# Shaping a minibinder against ribosomal protein uL10

The target is large ribosomal subunit protein uL10 from *Fusobacterium nucleatum* subsp. *nucleatum*.

Target sequence: MATQVKKELVAELVEKIKKAQSVVFVDYQGIKVNEETLLRKQMRENGAEYLVAKNRLFKIALKESGVEDSFDEILEGSTAFAFGYNDPVAPAKAVFDLAKAKAKAKLDVFKIKGGYLTGKKVSVKEVEELAKLPSREQLLSMLLNSMLGPIRKLAYATVAIADKKEGSAE

Starting binder, 64 residues: SSDDQLPGMRILLMVLEIIIKEFKEKGDDKEVEKLEKFKKELQKELDEVEKKEKKKKKKKKKHH

Predicted starting complex, target first:
Amino acid sequence: MATQVKKELVAELVEKIKKAQSVVFVDYQGIKVNEETLLRKQMRENGAEYLVAKNRLFKIALKESGVEDSFDEILEGSTAFAFGYNDPVAPAKAVFDLAKAKAKAKLDVFKIKGGYLTGKKVSVKEVEELAKLPSREQLLSMLLNSMLGPIRKLAYATVAIADKKEGSAE
Amino acid sequence: SSDDQLPGMRILLMVLEIIIKEFKEKGDDKEVEKLEKFKKELQKELDEVEKKEKKKKKKKKKHH
Repeated sequence: MATQVKKELVAELVEKIKKAQSVVFVDYQGIKVNEETLLRKQMRENGAEYLVAKNRLFKIALKESGVEDSFDEILEGSTAFAFGYNDPVAPAKAVFDLAKAKAKAKLDVFKIKGGYLTGKKVSVKEVEELAKLPSREQLLSMLLNSMLGPIRKLAYATVAIADKKEGSAE
Repeated sequence: SSDDQLPGMRILLMVLEIIIKEFKEKGDDKEVEKLEKFKKELQKELDEVEKKEKKKKKKKKKHH
């Protein structure tokens, strides 16, 4: 019975991993029930999903999904998984905003552990940068309207400073 | 500095790959061409930043 339940859980995780455009790993300690409810609602509204699963089961699911990178150092302790199915930015932004609120309150909880995007492992810093991108819809609008300058500036750490200085240089 | 630009550039390139795949699946060849051109330009910028970091590290080692 327990073995069959574990096999079914792994199969479900494999389906989610294969469908996802992005996955964000977070230490879920410090999340309150009302915060989790809001987080799940925000994710559902943006084609994303938040769930808790055993690290060992997720490791198996990653291997069965053909993911070559090792996540062993991430998949320890209290881990929750935020899947972005329609927008790779949405799960990162939702998790980052909550993690940032906890850090601002000086609570050492609910920290991003890393992520994966297009089947590749990404660092905590890269997840934070992903969270700072415009939504998929906004990014598409900018790209289709040939607003490449602002998009290029999103890739640089000095975007705010560059906007003030480059306005005079052009 | 240059070190702060690498994560943002890498992640934007990866997101662009997702978007390009979506447009290819829709058959929007015109927009795919535009997006591929921008991706190539951003990739060149990333390569230049990475070259500067290698040269910067070599100079620091020689001064030890």

All structures and binding effects here are computed predictions, with nothing measured.

## The binder's first helix and its surroundings

What does Ile11→His/Phe23→Trp do to the binder? Predicted affinity decreases sharply, so the starting sequence remains the working design. Ile11 originally rests against target Leu117 and Leu130, and Phe23 against target Leu140 and Leu144. A polar ring or a bulkier one may fit these greasy spots poorly, but the variant's placement is too uncertain to tell.

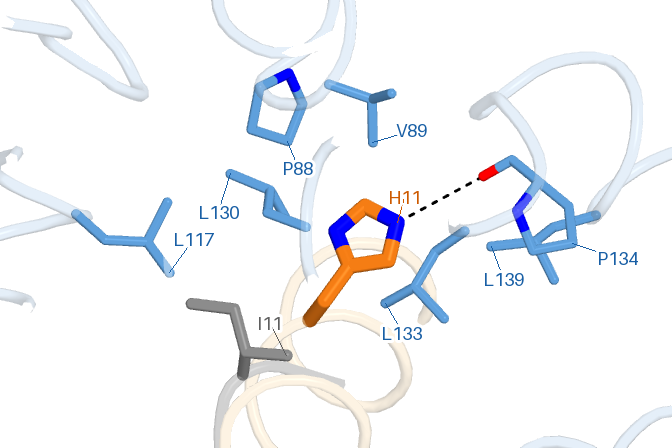
Ile11→His near target Leu117, Leu130 and Leu133, with the old side chain gray, the new one orange and target residues blue. The close-ups each come from a single predicted structure, whose polar contacts are dashed; some don't hold up in repeat predictions, and the text doesn't count them.

How does Glu22→Asp/Glu31→Arg fare? Predicted binding holds steady, and the pair is left behind. Asp22 loses the hydrogen bond to target Gln21 but keeps the salt bridge to target Arg136. Position 31 leans on target Leu144 with either charge.

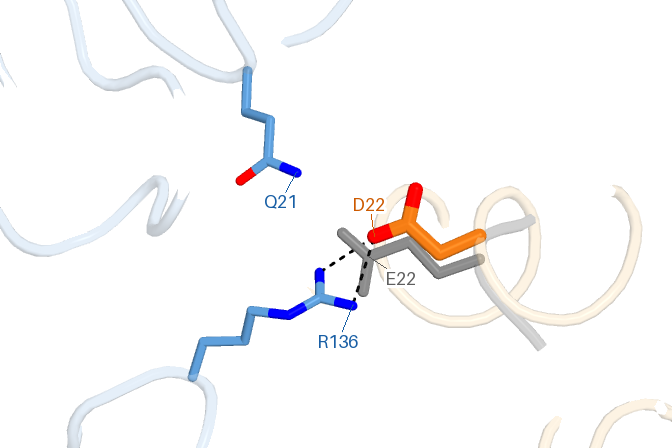
Glu22→Asp beside target Gln21 and Arg136.

What about Gly8→Met/Ile11→Val? The modelled interaction gets stronger, making this the working design. Gly8 hardly reaches the target, whereas methionine lies against target Glu129 and Leu133. Val11 keeps isoleucine's partners, so the added packing at 8 is a plausible cause, though neither change is tested alone.

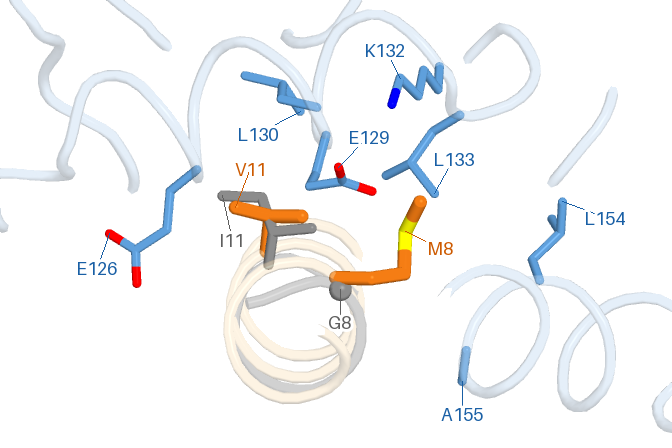
Gly8→Met/Ile11→Val among target Glu126, Glu129, Leu130 and Leu133.

And Ser1→Trp/Asp4→Asn, at the binder's tip? This variant is predicted to bind worse and is dropped. Position 1 finds no stable partner either way, and Asn4 loses aspartate's faint touch on target Thr158. Farther along, binder Val15 slips off target Leu133, but the local contacts explain little.

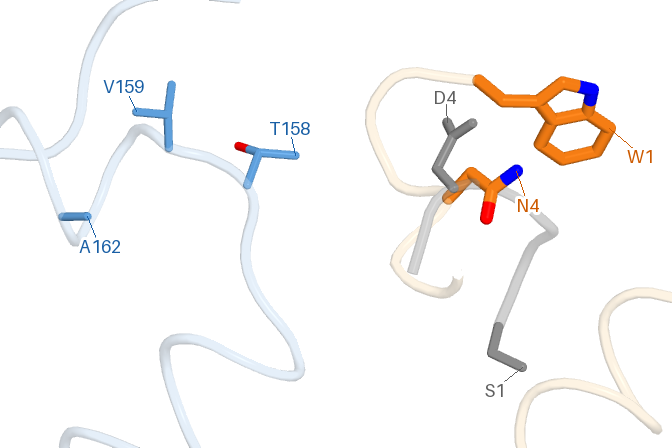
Ser1→Trp/Asp4→Asn with target Thr158, Val159 and Ala162.

## Across the two-helix face

What follows from Leu16→Lys/Leu35→Asn? The pair is predicted to be tolerated, though it is not kept. Both positions leave target Leu143, and the binder shifts. Its Phe38 loses target Leu148 and Ile151, and its Glu41 loses a salt bridge, while its Met8, Leu12 and Ile19 find new hydrophobic partners that may compensate.

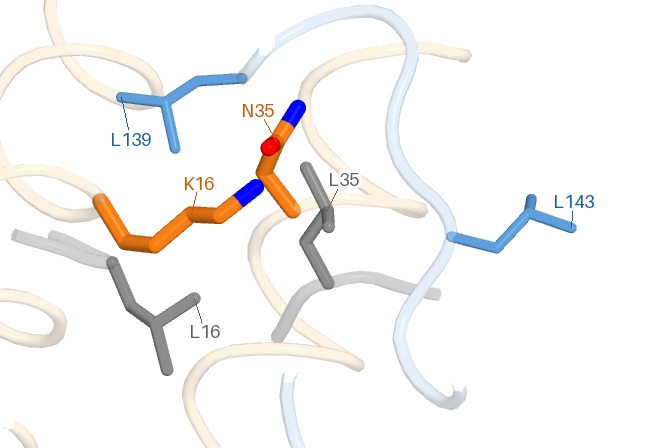
Leu16→Lys/Leu35→Asn near target Leu139 and Leu143.

How does Gln5→Met/Met14→Asn turn out? Predicted affinity decreases, and the working design stands. Met5 only brushes target Val159, where glutamine sat snugly. Asn14 retains target Leu117 and hydrogen-bonds to target Lys120, but gives up target Val122. The new bond may not repay the lost nonpolar contact.

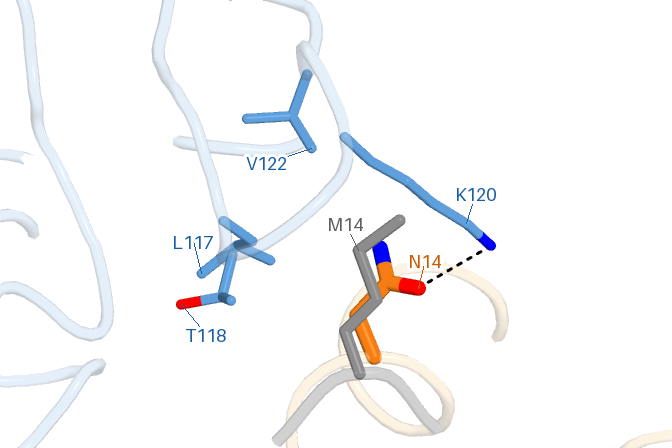
Met14→Asn beside target Leu117, Lys120 and Val122.

What happens with Glu41→Val/Glu45→Met on the second helix? The modelled interaction gets weaker, so both glutamates stay. Each forms a salt bridge with target Arg152, and Glu45 also hydrogen-bonds to target Tyr156. Nonpolar replacements can do neither, which probably outweighs a new bridge from binder Lys52 to target Asp163.

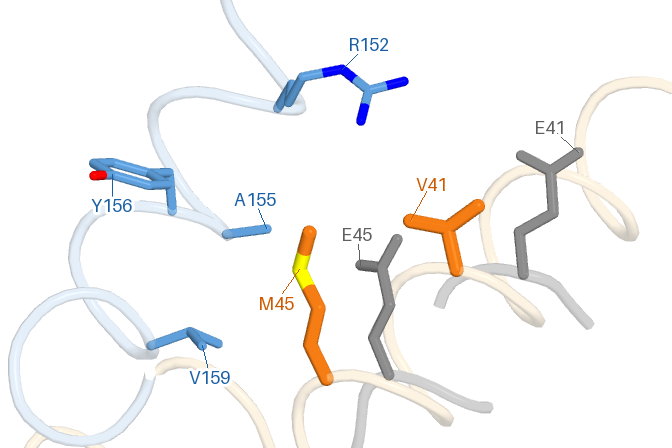
Glu41→Val/Glu45→Met facing target Arg152, Ala155 and Tyr156.

Where does Gln5→Leu/Leu12→Phe lead? It is predicted to diminish binding and is set aside. Leu5 still meets target Val159, while Phe12 keeps target Ile151 and trades target Ala155 for Leu133. The ring may be awkwardly large, or Gln5 may matter, since both variants replacing it lose ground.

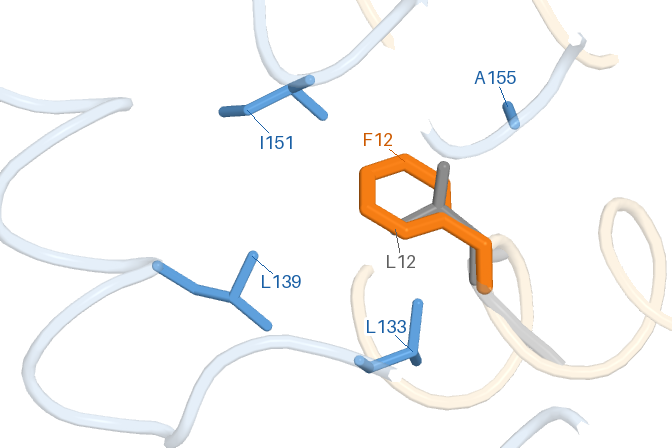
Leu12→Phe among target Leu133, Ile151 and Ala155.

## The target's leucine patch and the interface rim

What comes of Ile19→Phe/Leu35→Phe/Glu45→Asp? Predicted affinity increases, and all three enter the working design. Ile19 only grazes target Leu139, Leu140 and Leu143, while phenylalanine presses against all three and Arg136. Phe35 extends from target Leu143 to Leu140 and Leu144, and Asp45 preserves glutamate's bonds. Fuller coverage of the leucines is the likely benefit.

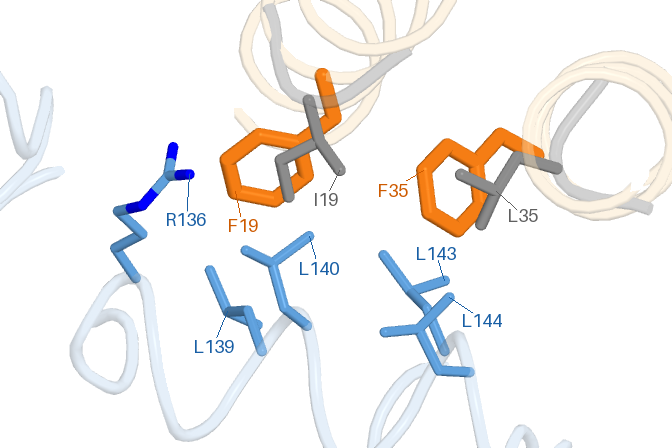
Ile19→Phe/Leu35→Phe with target Arg136, Leu139, Leu140, Leu143 and Leu144.

What about Pro7→Ala/Phe35→Leu, which reverses one of those changes? It is predicted to boost binding and becomes the working design. Ala7 keeps proline's neighbors, target Lys125 and Glu126, while Leu35 holds target Leu143 and Leu144. Binder Gln5 gains a backbone hydrogen bond to target Thr158 and binder Phe19 reaches target Pro88, although Asp45 loses its salt bridge. Alanine may let the first helix settle better, and a ring at 35 appears dispensable.

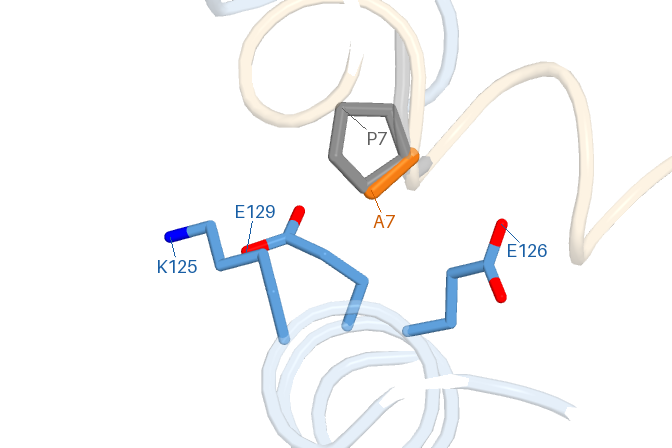
Pro7→Ala near target Lys125, Glu126 and Glu129.

How does Asp3→Glu/Arg10→Ser/Met14→Ile compare? The modelled interaction is about as strong, and nothing carries forward. Position 3 remains without a steady partner, and position 10 still skims target Glu126. Ile14 stays on target Leu117 while swapping Val122 for Lys120, suggesting that another hydrophobic side chain can serve here.

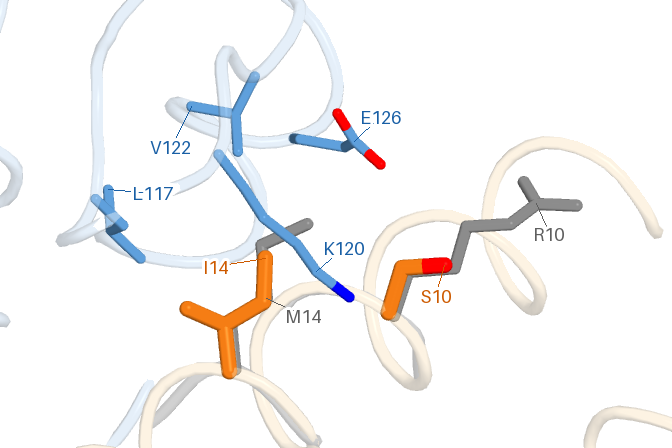
Arg10→Ser/Met14→Ile near target Leu117, Lys120, Val122 and Glu126.

What is the effect of Ala7→Lys/Leu35→Tyr? The pair is predicted to be damaging and is discarded. Lys7 keeps alanine's partners but brings positive charge near target Lys125, without forming a salt bridge to Glu126. Tyr35 retains target Leu143 and loses Leu144, perhaps because its hydroxyl suits the patch poorly. Either change could be responsible.

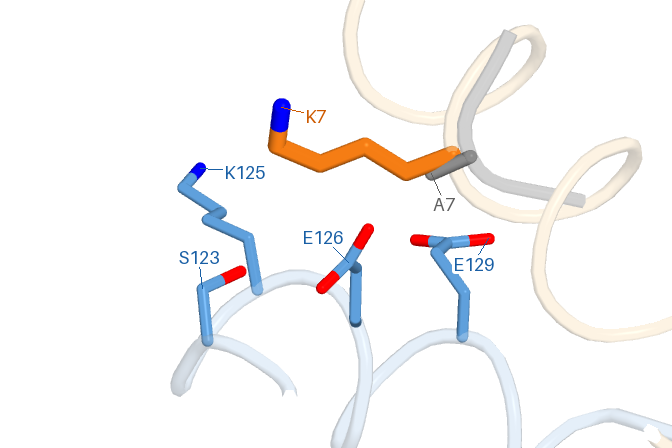
Ala7→Lys beside target Lys125, Glu126 and Glu129.

## Along the target's Leu143–Tyr156 stretch and beyond

What does Met9→Leu/Leu35→Lys/Leu42→Glu bring? The variant is predicted to bind far worse and goes no further. All three positions lose their hold on the target: 9 on Ala155 and Tyr156, 35 on Leu143 and Leu144, and 42 on Tyr156. Placing two charges against largely nonpolar surfaces is probably costly, though the blame cannot be divided.

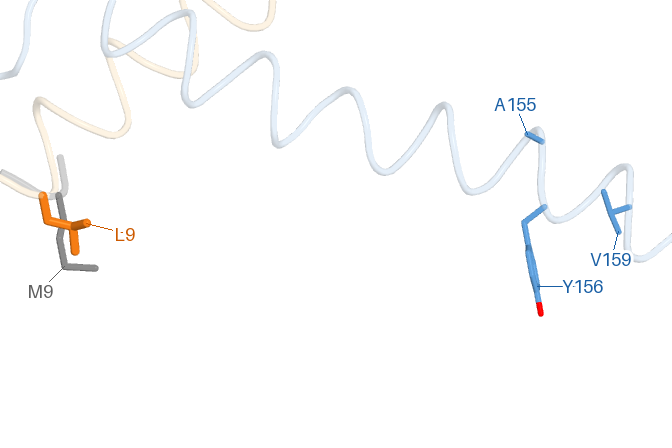
Met9→Leu near target Ala155, Tyr156 and Val159.

And Leu12→Ile/Leu16→Ile? Predicted affinity is essentially unchanged, so the leucines remain. Ile12 keeps target Leu133 and adds Ala155, while Ile16 stays on target Leu143. These sites seem to accept a different branching pattern at the same size.

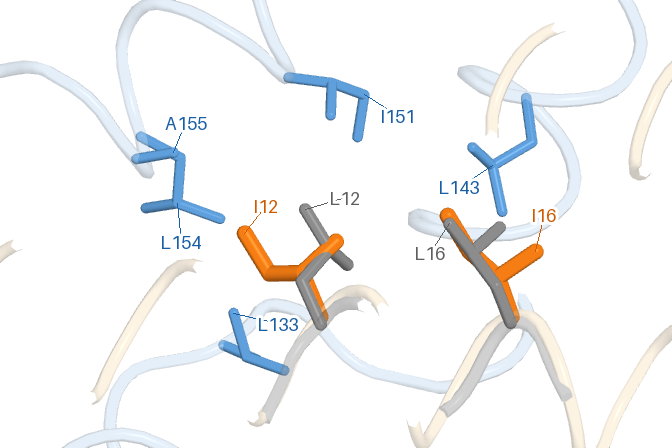
Leu12→Ile/Leu16→Ile with target Leu133, Leu143 and Ala155.

What results from Leu35→Val/Phe38→Tyr? The variant is predicted to bind about equally well and is not adopted. The shorter Val35 scarcely reaches target Leu143. Tyr38 leaves that leucine but keeps target Leu148 and Ile151, and hydrogen-bonds to the backbone of target Arg152. Gains and losses may cancel.

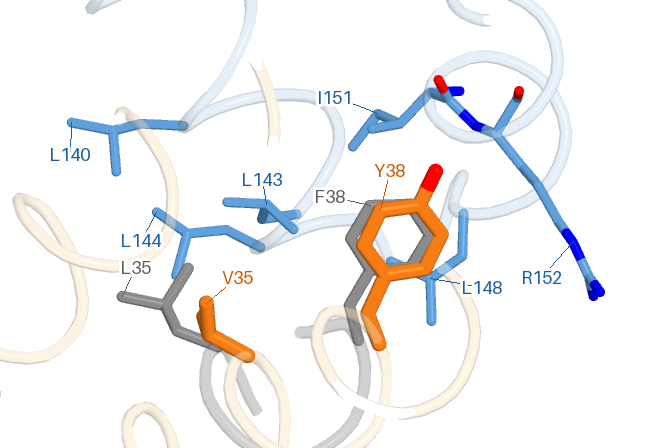
Leu35→Val/Phe38→Tyr among target Leu143, Leu148, Ile151 and Arg152.

How does Glu17→Asp/Glu48→Arg play out? Modelled binding stays level, and the working design is retained. Asp17 loses a marginal touch on target Lys120, and position 48 has no lasting partner with either charge, so both probably contribute little.

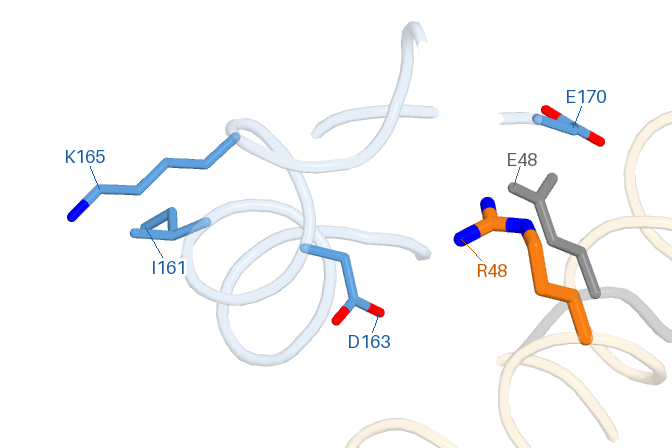
Glu48→Arg with target Ile161, Asp163, Lys165 and Glu170.

## What the predictions favor

The best design carries Pro7→Ala/Gly8→Met/Ile11→Val/Ile19→Phe/Glu45→Asp. It is predicted to bind far better than the start, with a confidently modelled interface.

Final sequence: SSDDQLAMMRVLLMVLEIFIKEFKEKGDDKEVEKLEKFKKELQKDLDEVEKKEKKKKKKKKKHH

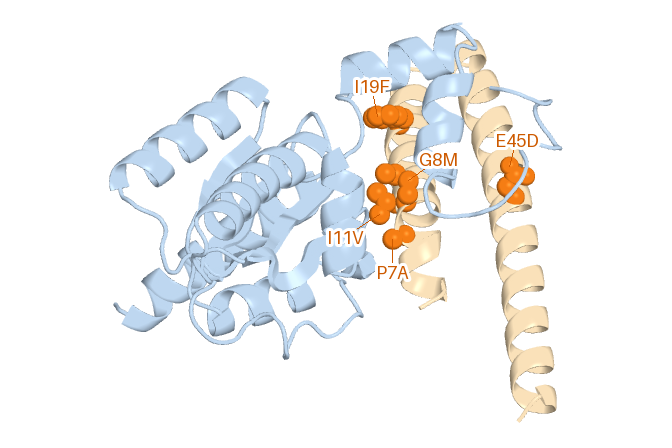
The final complex, with the target pale blue, the binder pale orange and side chains that differ from the start as orange spheres.

The predictions favor a broad hydrophobic face. Binder Phe19, Phe23 and Phe38, supported by Leu16 and Leu35, cover the target's Leu139, Leu140, Leu143, Leu144, Leu148 and Ile151. Binder Met8 and a leucine or isoleucine at 12 meet target Leu133. Nearby, the favored binder residues are a small alanine at 7, a compact valine at 11 and a hydrophobic side chain at 14. Binder Met9 and Leu42 lie against target Tyr156.

Around this face, the models favor acidic binder residues: at 22 for target Arg136, at 41 for target Arg152, and at 45 for a hydrogen bond to target Tyr156. Binder Gln5 is also worth keeping.

The combinations to avoid strip the acids from 41 and 45, put charges at both 35 and 42, or pair histidine at 11 with tryptophan at 23. Extra bulk looks useful where a side chain falls short of the target, as at 8 and 19, and doubtful where it already fits. Because every variant combines changes, these preferences for individual positions remain inferences.